Tuning a nanobody against the protein component of ribonuclease P

A surface that mixes oily and charged groups poses a chemical problem: a binder has to cover the first without stranding the second away from water. The site studied here, on the protein component of bacterial ribonuclease P, is such a surface, with aromatic rings lying near arginines and acidic side chains. All structures and binding outcomes that follow are computed predictions, not measurements.

The target sequence is: MDFGLVSEPEEAAPSSSAAGVRAGSASPRSGRQYLPLRGRESFADVFGTGVWRRQGGVTVVCGPGRDEVPAVGIVASRKKVGGAVQRNRARRRIRAALDCLRLQKGSYIVIASRQVLDAPFEVLVRWLEVTVKEESTRE

The starting nanobody is: QVQLQESGGGLVQAGGSLRLSCKASGITVSTYNMTWYRQAPGKERELVALIVIDIGTTTVDSVKGRFTISRDNVQNTVYLEMNNLKPEDTAVYYCNARRPFRYVNYWGQGTQVTVSS

Residues are numbered sequentially along each chain, not by an antibody scheme. Each trial mutates the best design so far, called the template.

At the start, the binder's CDR2 loop lays L50, V52, I55 and T58 across a patch formed by target F3, A44, F47, W52 and I111. In CDR3, binder R98 hydrogen bonds to the backbone of target G48 and G50, while P100 and F101 meet target W52. The framework approaches target R40, E41 and A44.

Trial 1 changes F to V at position 101. Predicted affinity is severely compromised. In the template, this CDR3 ring rests against target W52, R53, R54 and T59, whereas the variant cannot be placed on the target with confidence. Valine is also hydrophobic, but it is probably too short to span those residues and has no flat face to offer them.

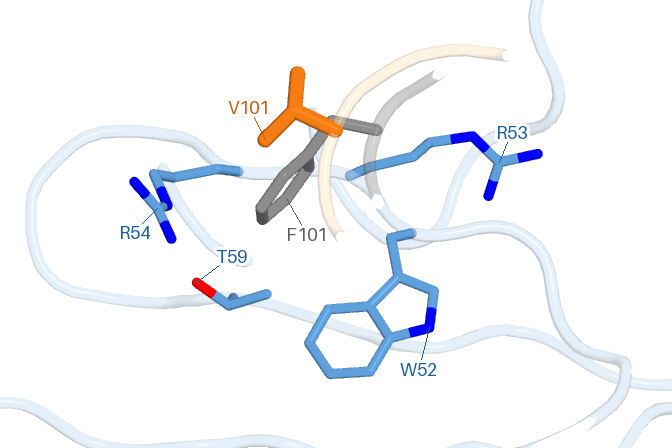
F to V at position 101 beside target W52, R53, R54 and T59, with the old side chain gray, the new one orange and target residues blue. These views use one predicted model apiece and draw its polar contacts as dashes; the text counts only contacts that most of the models share.

Trial 2 changes T to D at position 58, in CDR2. Relative to the template, this makes an equivalent binder in the prediction. Threonine lies against target F3 and A44. Aspartate keeps F3, gives up A44 and forms a salt bridge with target R40, and binder D61 no longer sits near the like charge of target E41. The electrostatic gains may only just repay the lost packing and the cost of pulling a carboxylate out of water. The template stays.

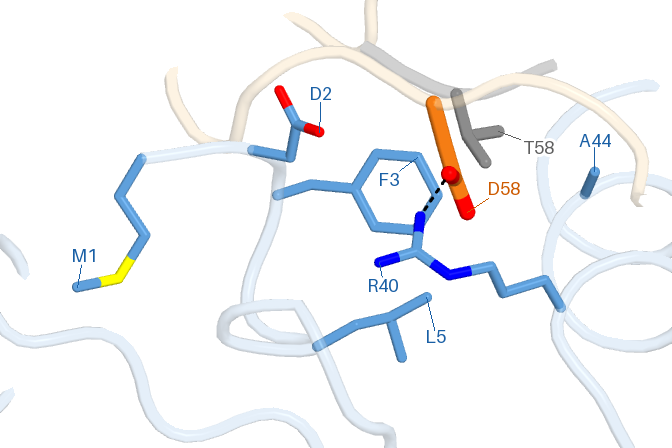
T to D at position 58, with target F3, R40 and A44.

Trial 3 tests F to W at position 101. Compared with the template, computed binding is weaker. The phenylalanine's fit against target W52, R53, R54 and T59 gives way to an uncertain binding mode, so no new contacts can be read. Aromatic character alone is evidently not enough, and the double ring may be too bulky.

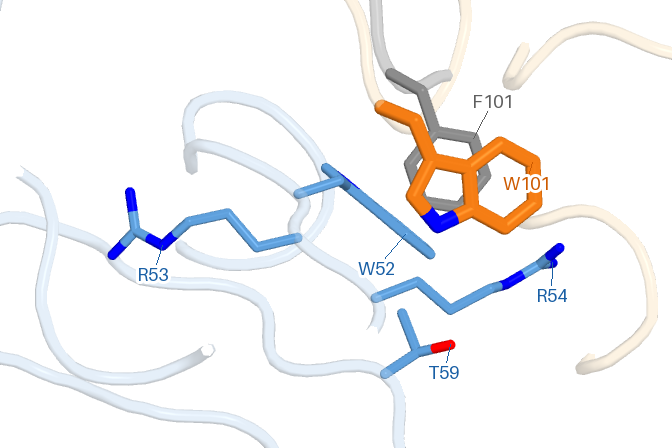
F to W at position 101, with target W52, R53, R54 and T59.

In trial 4, the mutation is P to K at position 100. Given this change, the binder will likely bind the target no differently. Both side chains lean on target W52 from CDR3. Lysine's methylene chain can plausibly stand in for the proline ring, while its charge brings no evident benefit. The mutation is not kept.

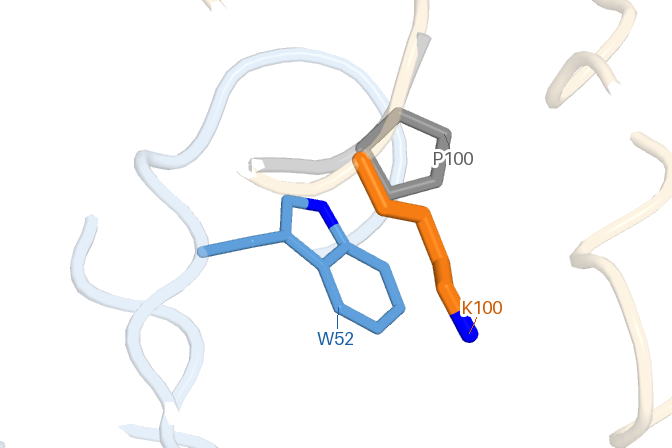
P to K at position 100, with target W52.

Trial 5 introduces G to I at position 56, in CDR2. In this model, it appears to leave the binder worse at binding the target. Glycine only grazes target F3. Isoleucine reaches target F47, but binder V52, I55 and T58 all lose their hold on F3. A new hydrophobic contact can be a poor trade if it unsettles the neighbours, as this one seems to do.

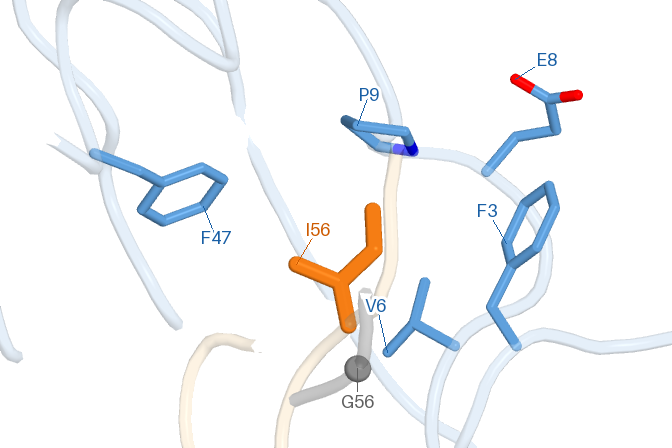
G to I at position 56, with target F3, V6, E8, P9 and F47.

Trial 6 combines G to K at position 56 with T to P at position 58. The variant's predicted grip is far looser than before. The template has both positions near target F3, with T58 also against A44, but the variant has no reliable placement. Losing glycine's flexibility and gaining proline's rigidity could each distort CDR2, and this trial cannot separate them.

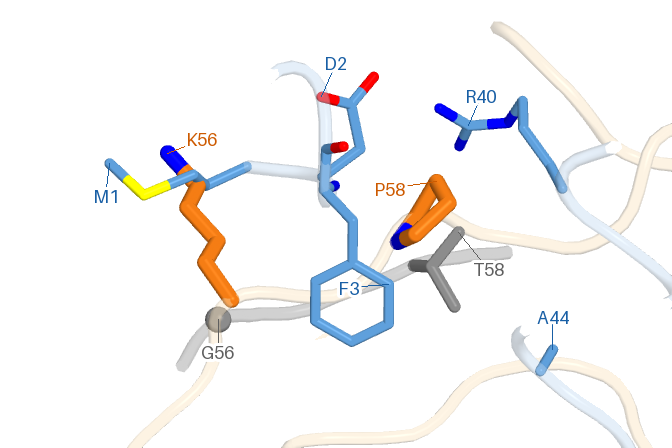
G to K at position 56 and T to P at position 58, laid onto the template's pose near target F3, R40 and A44.

Trial 7 changes G to N at position 56. Modelled affinity is compromised. Where glycine brushed target F3, asparagine lies against target E8 and hydrogen bonds to its backbone. The binder shifts, and its V52, I55 and T58 again come away from F3. Since a polar and a hydrophobic side chain cost the same contacts, the loop probably depends on glycine's small size or backbone freedom.

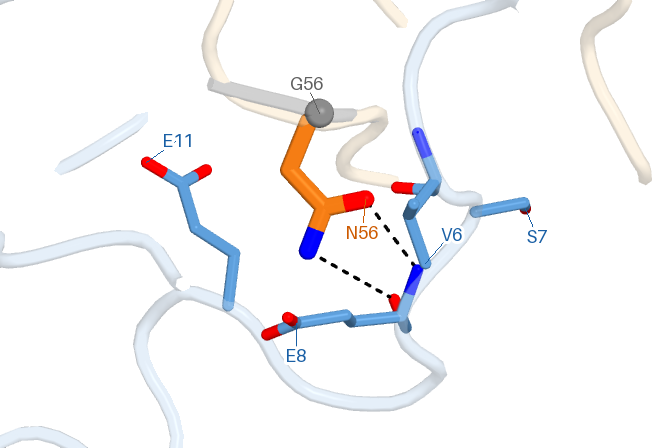
G to N at position 56, with the old binder laid onto the new pose near target V6, S7, E8 and E11.

Trial 8 tests F to Y at position 101. Relative to the template, this is predicted to make a poorer binder. Tyrosine keeps the contacts with target W52, R53, R54 and T59 and adds a hydrogen bond to T59. Elsewhere, binder I55 gains target V75 and binder V52 loses target F3. These contacts do not clearly explain the decline, though accommodating the hydroxyl may cost more than its bond returns.

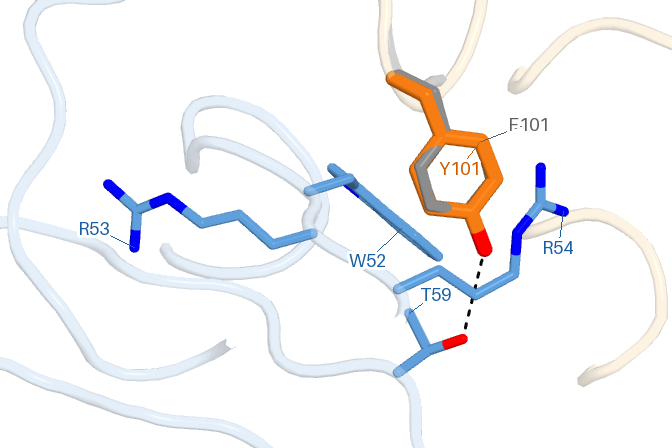
F to Y at position 101, with target W52, R53, R54 and T59.

In trial 9, the mutation is I to Q at position 55. Against the template, predicted binding is much weaker. This CDR2 isoleucine nestles among target F3, F47 and I111, and with glutamine the model finds no convincing complex. An amide would shed water here with few hydrogen-bonding partners to replace it, which may be the reason.

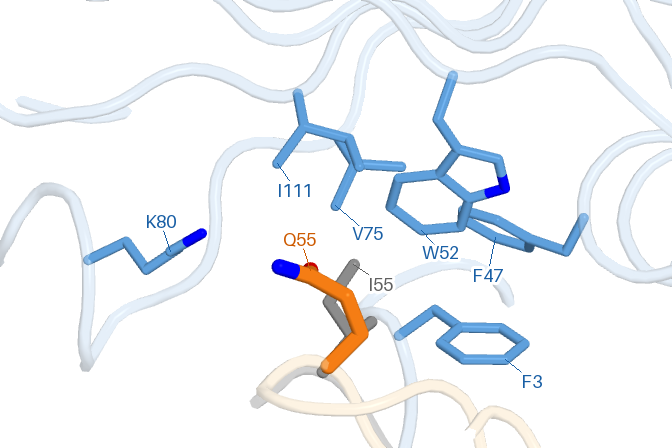
I to Q at position 55, with target F3, F47, W52, V75 and I111.

Trial 10 changes P to R at position 100. With this mutation, the binder will likely bind the target better. Arginine has the same partner as proline, target W52, so the contacts alone do not explain the gain. Charge is unlikely to be the whole answer, because lysine made no difference. Arginine's flat guanidinium group may suit the tryptophan ring better. This variant becomes the template.

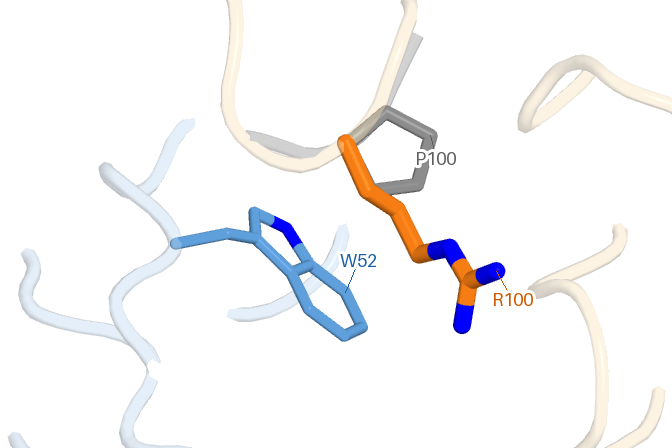
P to R at position 100, with target W52.

Trial 11 pairs I to L at position 55 with G to R at position 56. In this model, the pair appears to leave the binder far worse at binding. In the current template, I55 sits against target V75 and I111 and G56 skims target F3, while the variant's position is unresolved. The earlier results at 56 make arginine a suspect, but leucine's different branching could also matter.

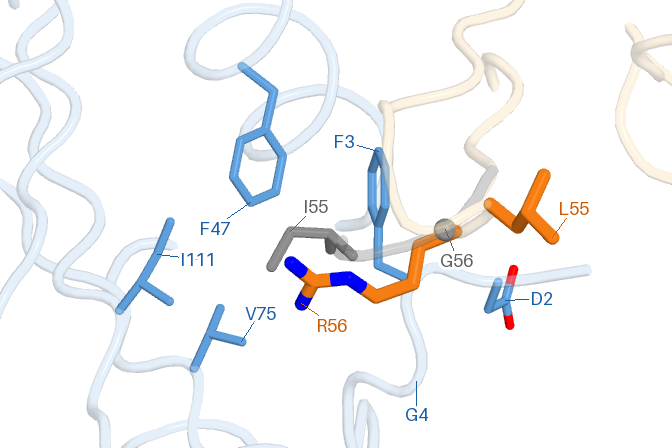
I to L at position 55 and G to R at position 56, laid onto the template's pose near target F3, F47, V75 and I111.

Trial 12 introduces T to A at position 58. The variant's computed grip is looser than before. In this template, threonine hydrogen bonds to target R40. Alanine cannot make that bond and hardly reaches R40 or A44. Unlike aspartate, it seems to offer nothing in exchange for what is removed.

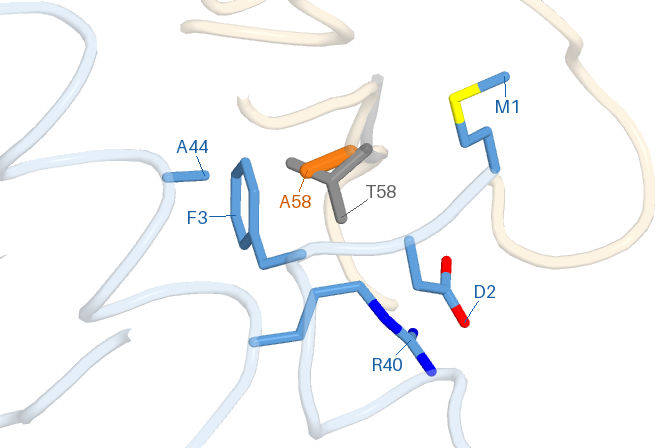
T to A at position 58, with target F3, R40 and A44.

Trial 13 combines T to D at position 31, in CDR1, with Y to D at position 103, in CDR3. Predicted affinity is improved. Position 31 has no lasting contact with the target before or after, and position 103 gives up its packing against target V51, so direct contacts do not account for the result. Added negative charge might complement this arginine-rich target from a distance. Neither mutation can be credited alone, and both enter the template.

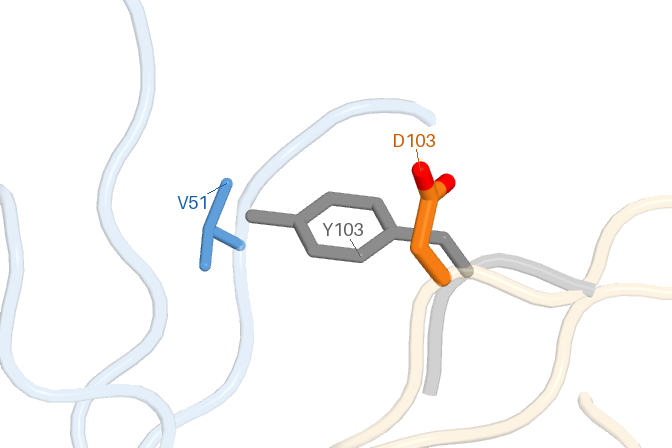
Y to D at position 103, with target V51.

Trial 14 tests F to D at position 101. Relative to the template, this makes a far poorer binder in the prediction. Phenylalanine still covers target W52, R53, R54 and T59, but the aspartate variant settles into no dependable arrangement. Two nearby arginines might seem to invite an acid, yet what they apparently provide here is a surface for a ring to lie on.

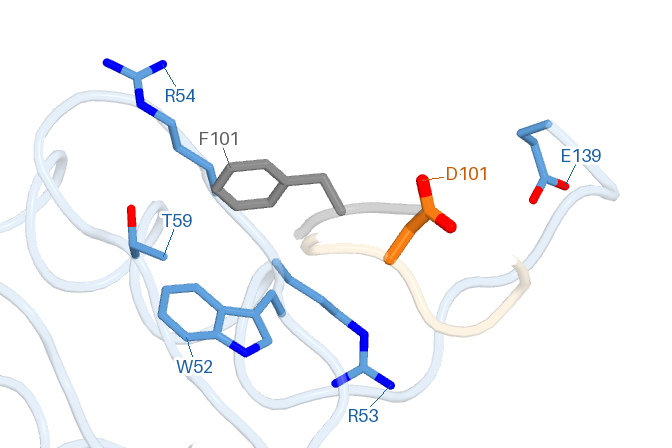
F to D at position 101, with target W52, R53, R54 and T59.

Trial 15 makes two mutations, T to N at position 57 and F to W at position 101. Compared with the template, modelled binding is weaker. CDR2 position 57 stays at the fringe, with faint contacts moving from target D2 and F3 to M1 and F3. Tryptophan this time has a defined place against the same target residues as phenylalanine, so the contacts reveal no clear cause. The result agrees with tryptophan's showing in trial 3, although asparagine may contribute.

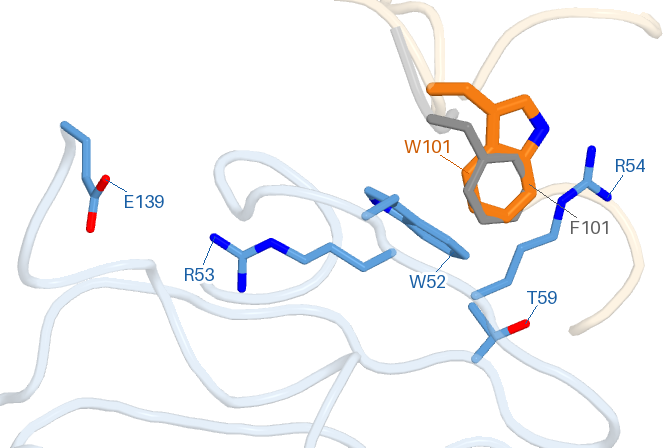
F to W at position 101, with target W52, R53, R54 and T59.

Trial 16 changes T to I at position 58. Given this mutation, the binder will likely bind the target better. Threonine in this template rests on target F3 and A44, and isoleucine keeps both while extending to target F47. It branches as threonine does but is longer and wholly nonpolar, so it probably fills the patch more completely. That reading also fits the decline with the smaller alanine. I58 is carried forward.

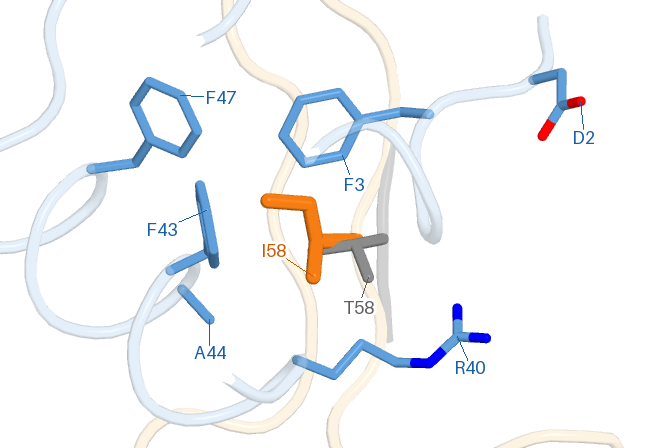
T to I at position 58, with target F3, R40, F43, A44 and F47.

Trial 17 pairs G to K at position 56 with R to K at position 100. In this model, the pair appears to leave the binder worse at binding. Position 56 trades a glancing contact with target M1 for one with F47, and K100 stays against target W52. The binder shifts, bringing its I55 onto target W52 and its I58 onto target R40 and F43, but these additions do not rescue it. Earlier trials favor the template's residue at both positions, so either mutation could be responsible.

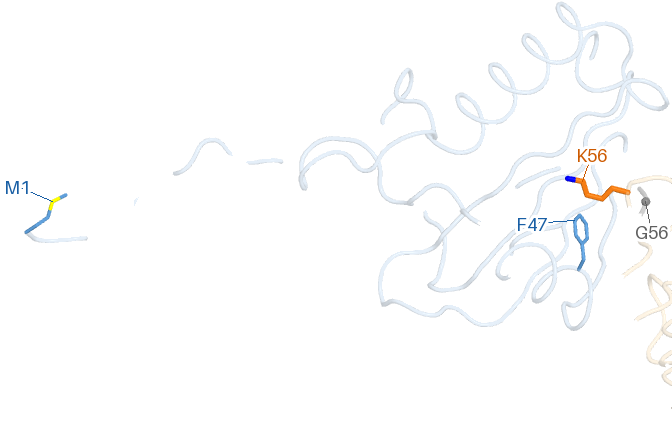
G to K at position 56, with target M1 and F47.

The best design overall is the one from trial 16, carrying T to D at position 31, T to I at position 58, P to R at position 100 and Y to D at position 103. It is predicted to bind far better than the starting nanobody, and its interface is modelled with confidence.

Its sequence is: QVQLQESGGGLVQAGGSLRLSCKASGITVSDYNMTWYRQAPGKERELVALIVIDIGTITVDSVKGRFTISRDNVQNTVYLEMNNLKPEDTAVYYCNARRRFRDVNYWGQGTQVTVSS

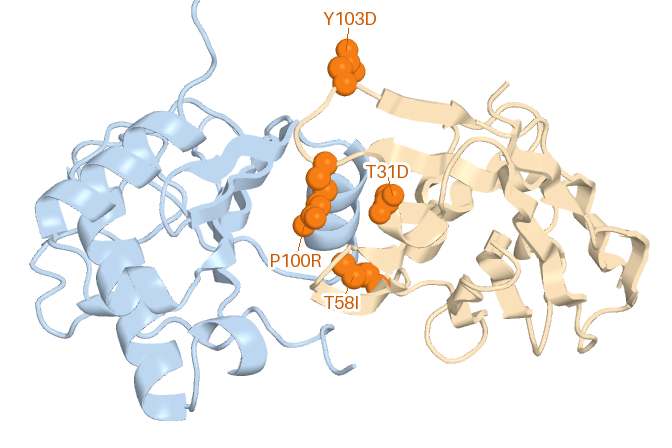
The whole final complex, with the target pale blue, the binder pale orange and the side chains that differ from the start as orange spheres.

For this target, the predictions favor a binder that covers two neighbouring areas. Over target F3, A44, F47 and I111, they favor branched hydrophobic side chains, with isoleucine at binder positions 55 and 58 and glycine kept at 56. Around target W52, they favor arginine at 100 and phenylalanine at 101, the latter also covering target R53, R54 and T59. Binder L47, L50 and V52 add packing, R98 bonds to the target backbone, and D61 pairs with target R40 in the final model, though none of these was varied. Aspartates at 31 and 103 are favored as a pair, without steady contacts of their own.

The predictions argue against a polar residue at 55, added bulk at 56, trimming 58 to alanine, and each of the smaller, larger or more polar replacements tried at 101. Above all, they favor preserving the fit against the target's aromatic rings over reaching for an extra hydrogen bond or salt bridge.